The target is a DUF4426 domain-containing protein from Pseudomonadota.

Target sequence: MKILTNMLLFCLVFISAPSYAEIQKFGDLDVNYNVITTDTLAPQVAKTYSIERSKNRLLLTVAVSRPDERGASRAVTADVTAYAVNMIAQHRKIEMRRISEGEAIYYIGDFPFAAPDFLRFTINIAEPGSGRPHKIEFQRNFEKF

Starting minibinder: DDDDDDEEENEELREEAEELLEKAKENGDANAFFRFLIAISQMMNEEEAEELFELAREYLAEQQ

Computed backbone of the complex, before any changes:
């Protein structure tokens, strides 16, 4: 029974990640990203970051980090660019901007869209001096609101 | 509608957000802080989300 219990707990930890926050790993580099409609932002959050709240706008948020010597994630600076391609093959560059607050660093870009749509996202991440850019590709289906 | 249980869903998000902020504060954990921001962005209770966002801003201003 103990072996079964340990295996179940291990699987639950892996599966229990929050539904909207995704992580892609490149060696010891962690890239967290999320896409939401901007109408889900609390009004004060939207105001602080100068984001228009709308069911017809998306926000892409990206955070780049590495573990320190003790295993805690530490934010790192990177060149983050992104674009999306909709179901009729229109390309939309997502203008990303860096937010730095204390030791927190993340990149946001909001852009207009119209549901229903199917969007393919590409995020390019390059650390200064690394010489090894990384790419994340993912898709989202947006049905009627 | 039986599927419209917003109060329970918001409570779960609040609890998750509080845990994530605490983890970020203890270790300077950038992954936890990012997930905290995502969690509060989905909260339906705007006053509670705003309160948690202000706590996060105070933490960032103090930086360990």
């Amino acid at each position: 029974m103990k072996i079964l219990t340990n295996m179940l707990l291990f699987c639950l930890v892996f599966i229990s990640a929050p539904s909207y926050a995704e992580i892609q790993k490149f060696g010891d580099l962690d890239v967290n990203y999320n896409v939401i409609t901007t109408d889900t932002l609390a009004p004060q959050v939207a105001k602080t970051y100068s984001i228009e709240r709308s069911k017809n706008r998306l926000l892409l948020t990206v955070a780049v980090s590495r573990p320190d010597e003790r295993g805690a994630s530490r934010a790192v600076t990177a060149d983050v660019t992104a674009y999306a391609v909709n179901m009729i093959a229109q390309h939309r560059k997502i203008e990303m901007r860096r937010i730095s607050e204390g030791e927190a660093i993340y990149y946001i870009g909001d852009f207009p869209f119209a549901a229903p749509d199917f969007l393919r996202f590409t995020i390019n991440i390059a650390e200064p001096g690394s010489g090894r850019p990384h790419k994340i590709e993912f898709q989202r289906n947006f049905e009627k609101f | 509608d039986d599927d419209d249980d917003d109060e329970e869903e918001n409570e779960e998000l609040r609890e998750e957000a509080e845990e994530l902020l605490e983890k970020a504060k203890e270790n300077g954990d950038a992954n936890a802080f990012f997930r905290f921001l995502i969690a509060i962005s989905q909260m339906m209770n705007e006053e509670e989300a705003e309160e948690l966002f202000e706590l996060a801003r105070e933490y960032l201003a103090e930086q360990q």

Every structure and outcome here is a computed prediction, and none comes from an assay.

## Design 1: Arg35Met

We begin in the binder's second helix with Arg35Met, and the modelled interaction gets weaker. The arginine only grazes the target's Ala21 and Asn32, yet with methionine the binder has no reliable placement. Losing a charged, polar tip may matter, but such faint contacts do not explain the result.

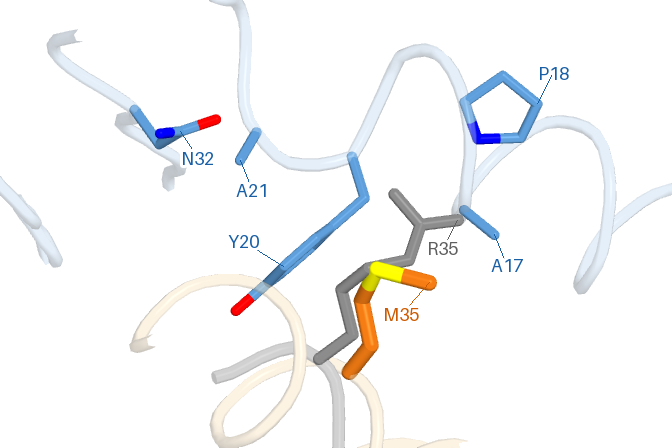
Arg35Met beside target Tyr20, Ala21 and Asn32, with the old side chain in gray, the new one in orange and target residues in blue. These views use one predicted model apiece and draw its polar contacts as dashes; a bond that most other predictions lack is treated as absent in the text.

## Design 2: Gly28Lys

Gly28Lys, in the loop before the second helix, makes the binder far more likely to bind, by the model. Glycine just brushes the target's Ser73. Lysine lies against the target's Glu103 and forms a salt bridge with it, while a backbone hydrogen bond links it to target Arg74. Elsewhere, binder Glu50 gains a hydrogen bond to the backbone of target Gln44.

A long, positive side chain suits a nearby glutamate, and replacing flexible glycine may also steady the loop. This design becomes the parent, so we carry Lys28 forward.

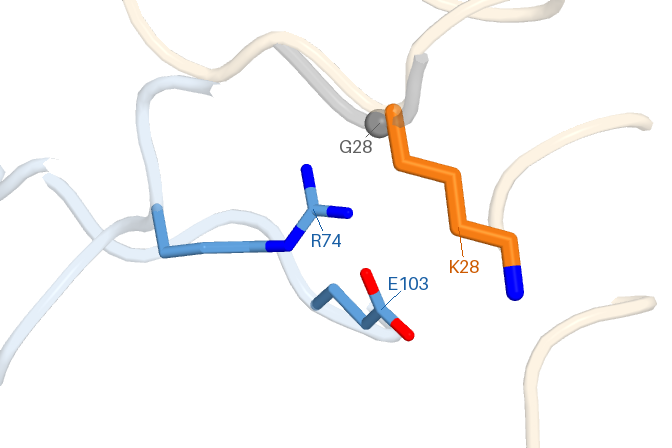
Gly28Lys with target Arg74 and Glu103.

## Design 3: Arg35Trp

Back in the second helix, Arg35Trp is expected to hurt a great deal. The parent's arginine skims the target's Ala21, Ile23 and Asn32, whereas tryptophan rests on Asn32 and hydrogen-bonds to it. So added contact need not improve a design. Methionine and tryptophan both remove the positive charge, which is a possible common cause.

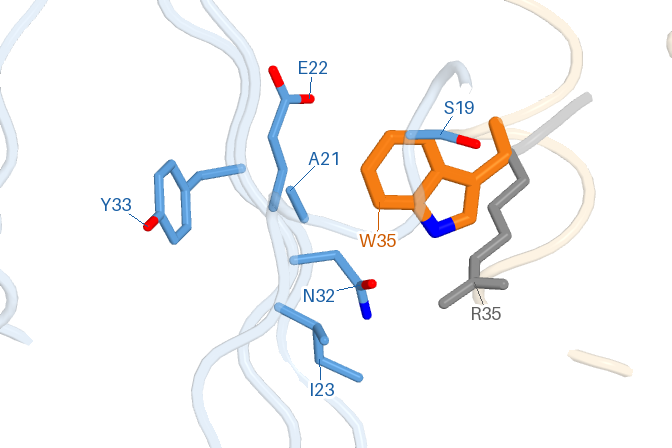
Arg35Trp among target Ala21, Ile23 and Asn32.

## Design 4: Gln63His

With Gln63His, near the end of the binder's third helix, the modelled interaction gets much weaker. Glutamine sits against the target's Gly102 and Glu103 and hydrogen-bonds to the Glu103 backbone. Histidine keeps no lasting contact. It can form hydrogen bonds too, but its rigid ring probably cannot put a donor where the flexible glutamine does.

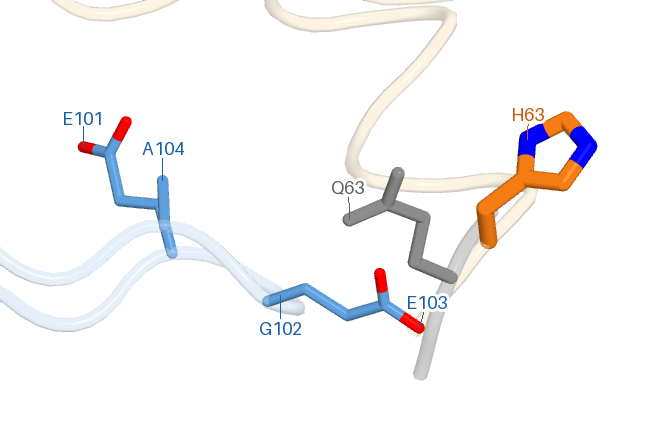
Gln63His next to target Gly102 and Glu103.

## Design 5: Gln63Lys

Gln63Lys leaves the binder much less likely to bind, by the model. You might expect lysine to pair with the target's Glu103, but the complex cannot be placed with confidence. The parent's hydrogen bond goes to that glutamate's backbone, so a complementary charge may be no substitute for a well-positioned amide.

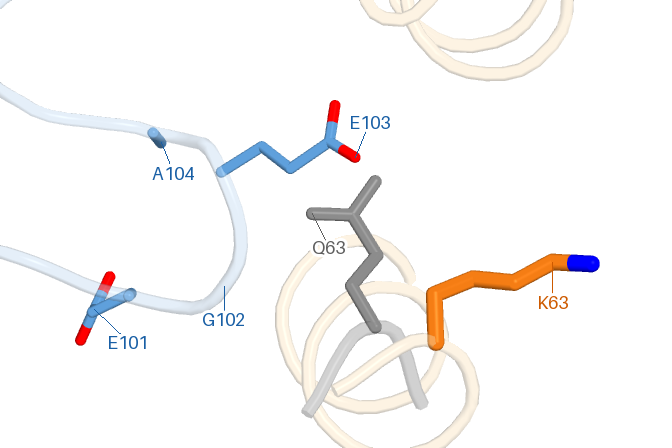
Gln63Lys laid onto the parent's pose, near target Gly102 and Glu103.

## Design 6: Ile38Gln

In the second helix, Ile38Gln is expected to hurt badly. Isoleucine nestles against the target's Tyr20, Ala21 and Asn34, and with glutamine no dependable arrangement emerges. The likely lesson is that this patch favors a compact, nonpolar side chain. Burying an amide costs it the company of water, and new hydrogen bonds must repay that.

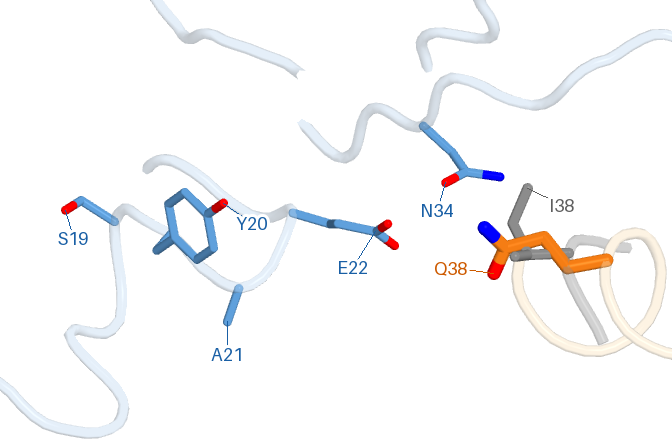
Ile38Gln facing target Tyr20, Ala21 and Asn34.

## Design 7: Gln63Asp

For Gln63Asp, the modelled interaction is again far weaker, and the binder's position becomes uncertain. Aspartate is shorter than glutamine, lacks its hydrogen-bond donor and would bring negative charge toward the target's Glu103. A ring, a positive charge and a negative charge all do poorly here, which points to the reach and neutral amide of glutamine.

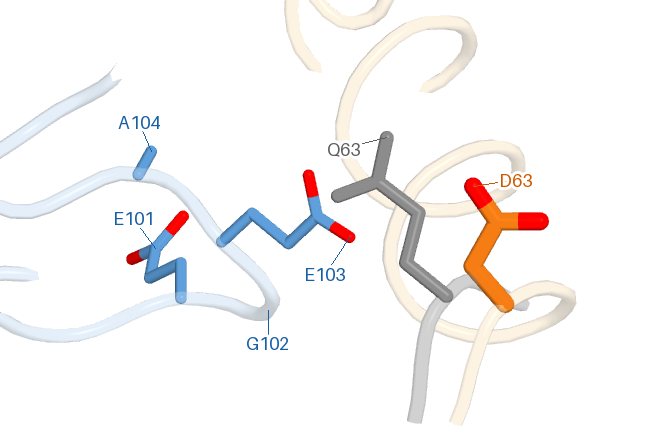
Gln63Asp alongside target Gly102 and Glu103.

## Design 8: Glu50Asp

Shortening an acid in the third helix, Glu50Asp, makes the binder much less likely to bind, by the model. Glutamate touches the target's Ala42 and Gln44 and hydrogen-bonds to the Gln44 backbone. Aspartate keeps the Gln44 contacts but loses Ala42.

The effects also spread. Binder Arg57 gains a hydrogen bond to target Thr48, but binder Asn31 loses its backbone hydrogen bond to target Ser73, and binder Gln63 lets go of target Glu103. Perhaps the shorter side chain holds its bond only by shifting the whole binder.

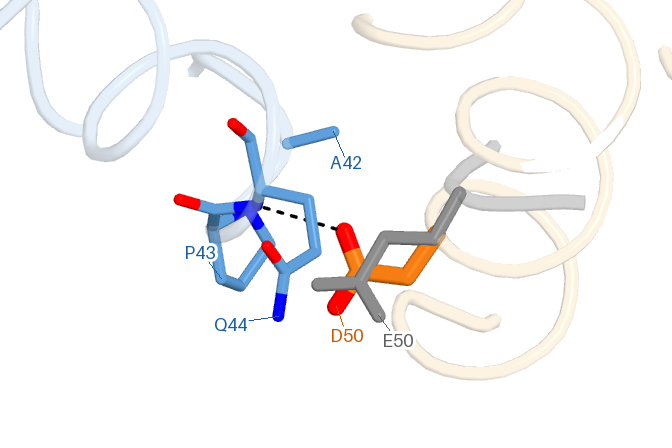
Glu50Asp with target Ala42, Pro43 and Gln44.

## Design 9: Phe34Leu

Phe34Leu, in the second helix, weakens the modelled interaction sharply. The phenylalanine covers the target's Ala21, Asn32, Tyr33, Thr61, Val62 and Ala63, a broad surface made mostly of strands. With leucine, the model settles on no trustworthy pose. Both residues are hydrophobic, so the size and flat face of the ring are probably what count.

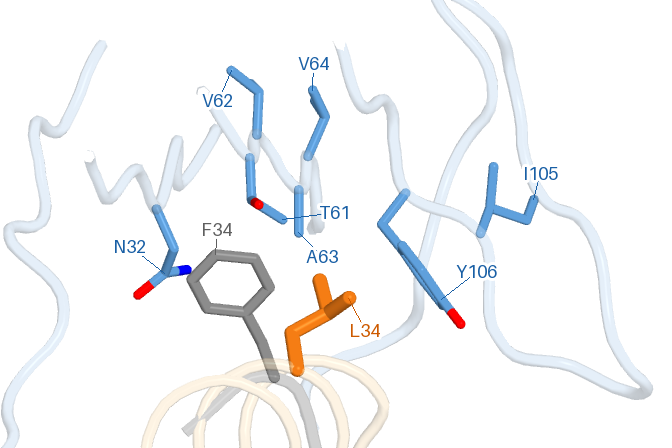
Phe34Leu laid onto the parent's pose, over target Asn32, Thr61, Val62 and Ala63.

## Design 10: Arg57Lys

Arg57Lys keeps a positive charge on the third helix, and is expected to hurt severely. Arginine forms a salt bridge with the target's Glu101, while the lysine version finds no clear docking position. Charge alone is evidently not enough. Arginine's longer reach and its fan of hydrogen-bond donors may be the difference.

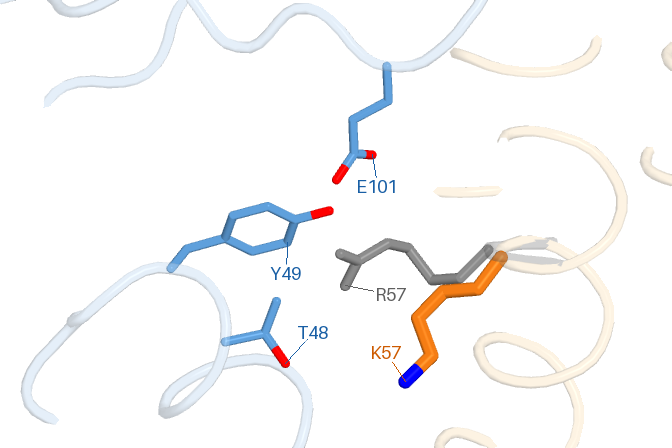
Arg57Lys laid onto the parent's pose, near target Thr48, Tyr49 and Glu101.

## Design 11: Lys28Ala

With the loop change Lys28Ala, the binder is far less likely to bind, by the model. Alanine retains the backbone hydrogen bond to the target's Arg74 but gives up both the packing and the salt bridge with target Glu103. That separates the two contributions. The benefit of lysine appears to depend on its side chain, beyond simply replacing glycine or making the backbone bond.

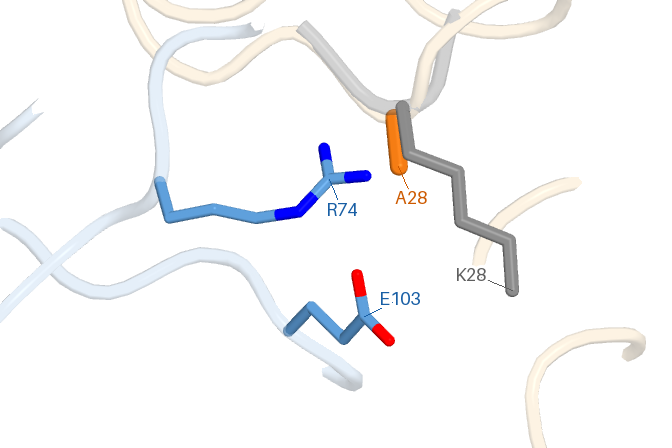
Lys28Ala with target Arg74 and Glu103.

## Design 12: Leu60Ile

The modelled interaction gets weaker with Leu60Ile, in the third helix. Both side chains lean on the target's Glu101. Elsewhere, binder Asp29 and Phe34 pick up contacts with target Ser73 and Tyr106, respectively, and binder Arg35 hydrogen-bonds to target Asn32, while binder Asn31 loses its hydrogen bond to target Asp30.

These trades give no clear explanation. Isoleucine branches closer to the backbone and is less comfortable in a helix, which could contribute.

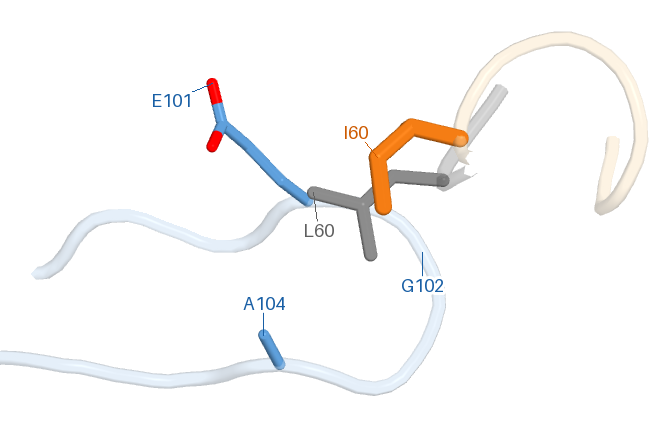
Leu60Ile beside target Glu101, Gly102 and Ala104.

## Design 13: Glu16Val

In the first helix, Glu16Val is expected to do considerable harm. The parent's glutamate has no stable target contact, and valine adds one with the target's Tyr20. Binder Arg35 also gains a hydrogen bond to target Asn32. However, binder Glu50 loses its bond to the target's Gln44 backbone, and binder Gln63 stops packing against target Glu103. The new hydrophobic contact may come at the price of a poorer fit elsewhere.

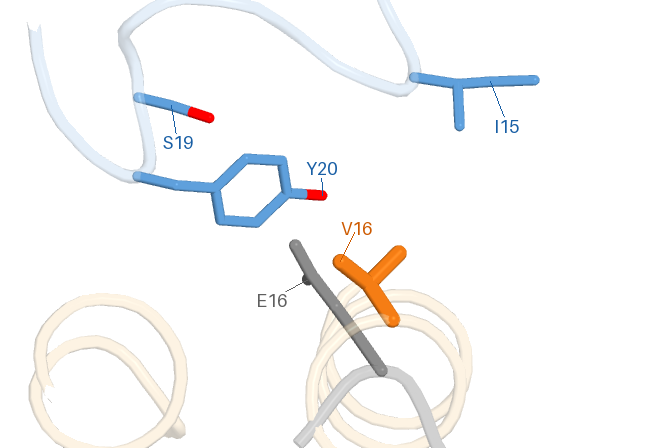
Glu16Val near target Ile15, Ser19 and Tyr20.

## Design 14: Met43Ala

Met43Ala, in the loop between the second and third helices, makes the modelled interaction much weaker. Methionine makes no persistent contact with the target, yet the alanine version cannot be docked reliably. Interface contacts do not account for this. Methionine may support the binder's own fold and so help hold those helices in place.

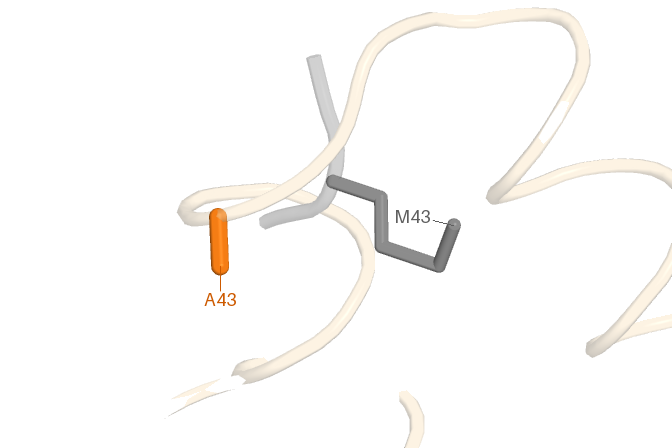
Met43Ala, with no target residue close enough to be drawn.

## Design 15: Glu50Lys

Reversing a charge with Glu50Lys leaves the binder far less likely to bind, by the model. Glutamate contacts the target's Ala42 and Gln44, whereas lysine yields no convincing complex. Lysine cannot accept a hydrogen bond from the Gln44 backbone as a carboxylate can. Together with the aspartate result, this suggests that both the acidic group and its reach matter.

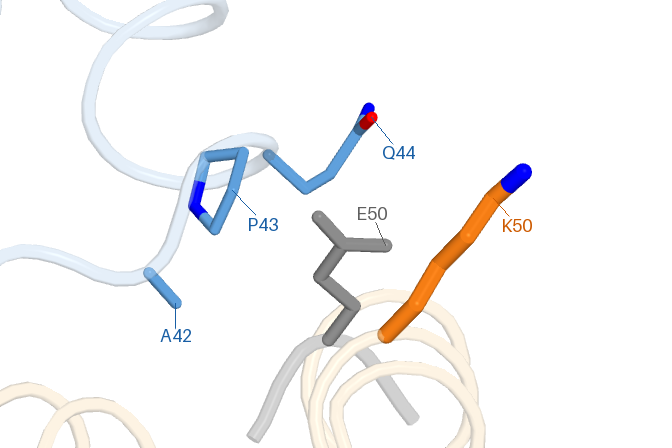
Glu50Lys by target Ala42, Pro43 and Gln44.

## Design 16: Ala30Trp

Ala30Trp, at the start of the second helix, is expected to hurt greatly. Alanine tucks against the target's Arg74 and Ala75, close enough for its backbone to hydrogen-bond with the backbone of target Ser73. With tryptophan, the binding pose is unresolved. So close an approach probably leaves no room for a large ring.

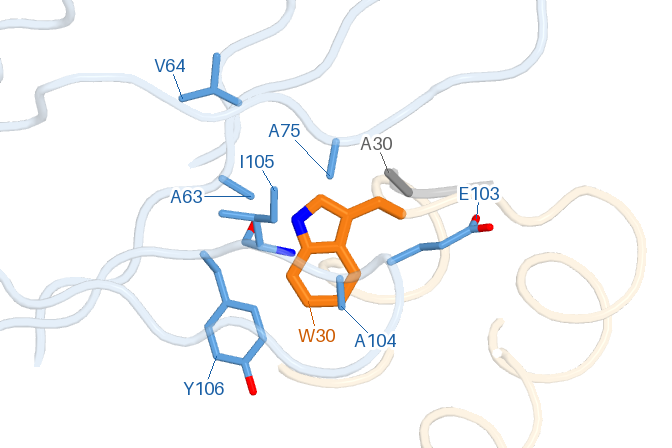
Ala30Trp laid onto the parent's pose, among target Ala63, Ala75, Ala104 and Tyr106.

## Design 17: Glu46Asp

Glu46Asp shortens an acid early in the third helix, and the modelled interaction gets stronger. Glutamate rests on the target's Ala42 and Pro43 and forms a salt bridge with target Arg53. Aspartate keeps the packing and drops the salt bridge.

The contacts do not explain the gain. An exposed salt bridge can be worth little, and aspartate often stabilizes the beginning of a helix, but that is only a possibility here. We take this design, with Lys28 and Asp46, as the new parent.

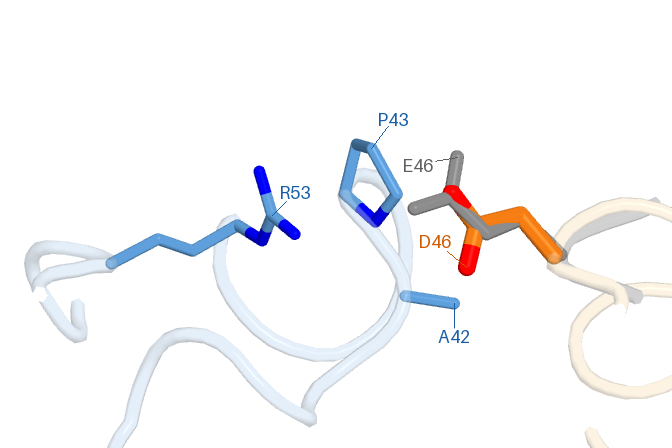
Glu46Asp with target Ala42, Pro43 and Arg53.

## Design 18: Asp29His

By the model, Asp29His makes the binder much less likely to bind. This loop aspartate makes only glancing contact with the target's Ser73 and Arg74, but histidine leaves the binder without a well-defined position. The aspartate may cap the second helix, or its charge may suit the nearby arginine. The light contacts cannot settle the question.

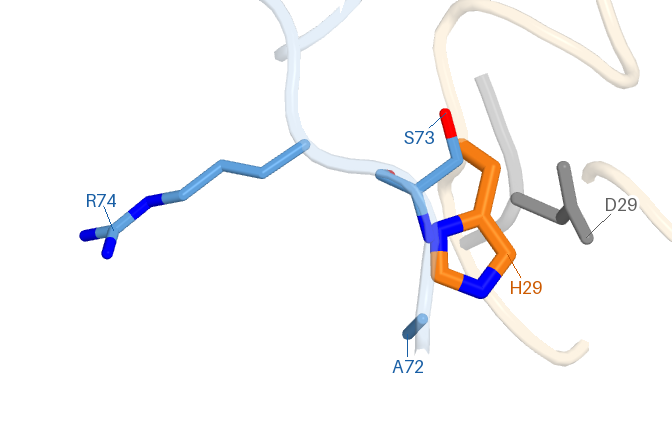
Asp29His near target Ala72, Ser73 and Arg74.

## Design 19: Gln42Tyr

With Gln42Tyr, at the end of the second helix, the modelled interaction stays about the same. Glutamine touches the target's Ser19, while tyrosine lies against target Tyr20 and Ile36 and hydrogen-bonds to target Asn34. Binder Ala30 gains packing with target Ser73, but binder Leu13 loses target Ser19, and binder Ser41 loses its backbone hydrogen bond to target Thr40. The gains and losses seem to cancel, and the parent keeps its glutamine.

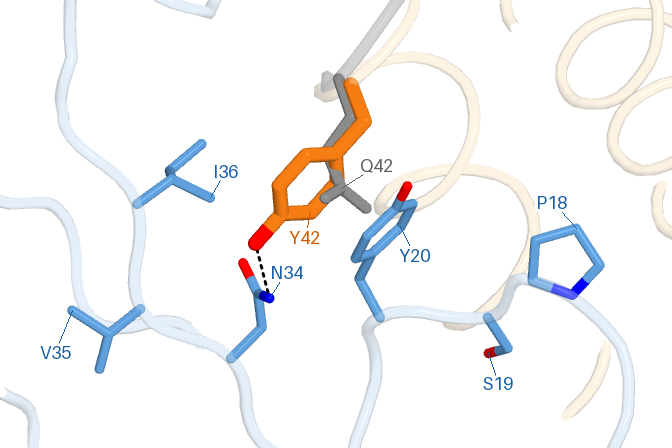
Gln42Tyr among target Ser19, Tyr20, Asn34 and Ile36.

## What this target wants

The best design overall is Design 17, which carries Gly28Lys and Glu46Asp. It has a confidently modelled interface and is predicted to be far more likely to bind than the starting binder.

Final sequence: DDDDDDEEENEELREEAEELLEKAKENKDANAFFRFLIAISQMMNDEEAEELFELAREYLAEQQ

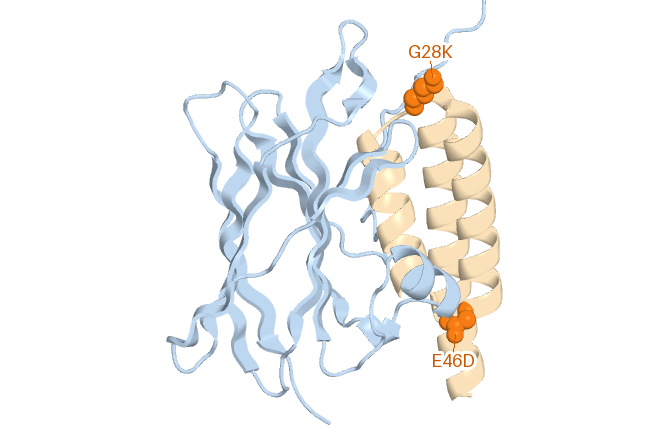
The final complex, with the target in pale blue, the binder in pale orange and the changed side chains, Lys28 and Asp46, as orange spheres.

The predictions favor a hydrophobic face on the binder's second helix: an aromatic Phe34 over the target's strands, a nonpolar Ile38 beside it, and a small Ala30 where the backbones meet. Binder Asn31 hydrogen-bonds to target Asp30, Asn32, Ser65 and Ser73, while binder Phe33, Leu37 and Phe53 add packing, though these four are untested by substitution.

Around that face, they favor polar groups with the proper reach. Binder Lys28 pairs with the charge of target Glu103, binder Gln63 bonds to its backbone, and binder Glu50 reaches the backbone of target Gln44. On the third helix, they prefer aspartate at 46, leucine at 60 and arginine at 57, although that arginine's salt bridge is absent from the final model. Binder position 42 accepts glutamine or tyrosine.

What they disfavor is bulk at binder position 30, a smaller side chain at 34, polarity at 38, and shortening or charge reversal at 50. They also favor keeping binder Glu16, Asp29, Arg35 and Met43, whose replacement is expected to hurt even though each barely meets the target, if at all, in the parent where it is changed.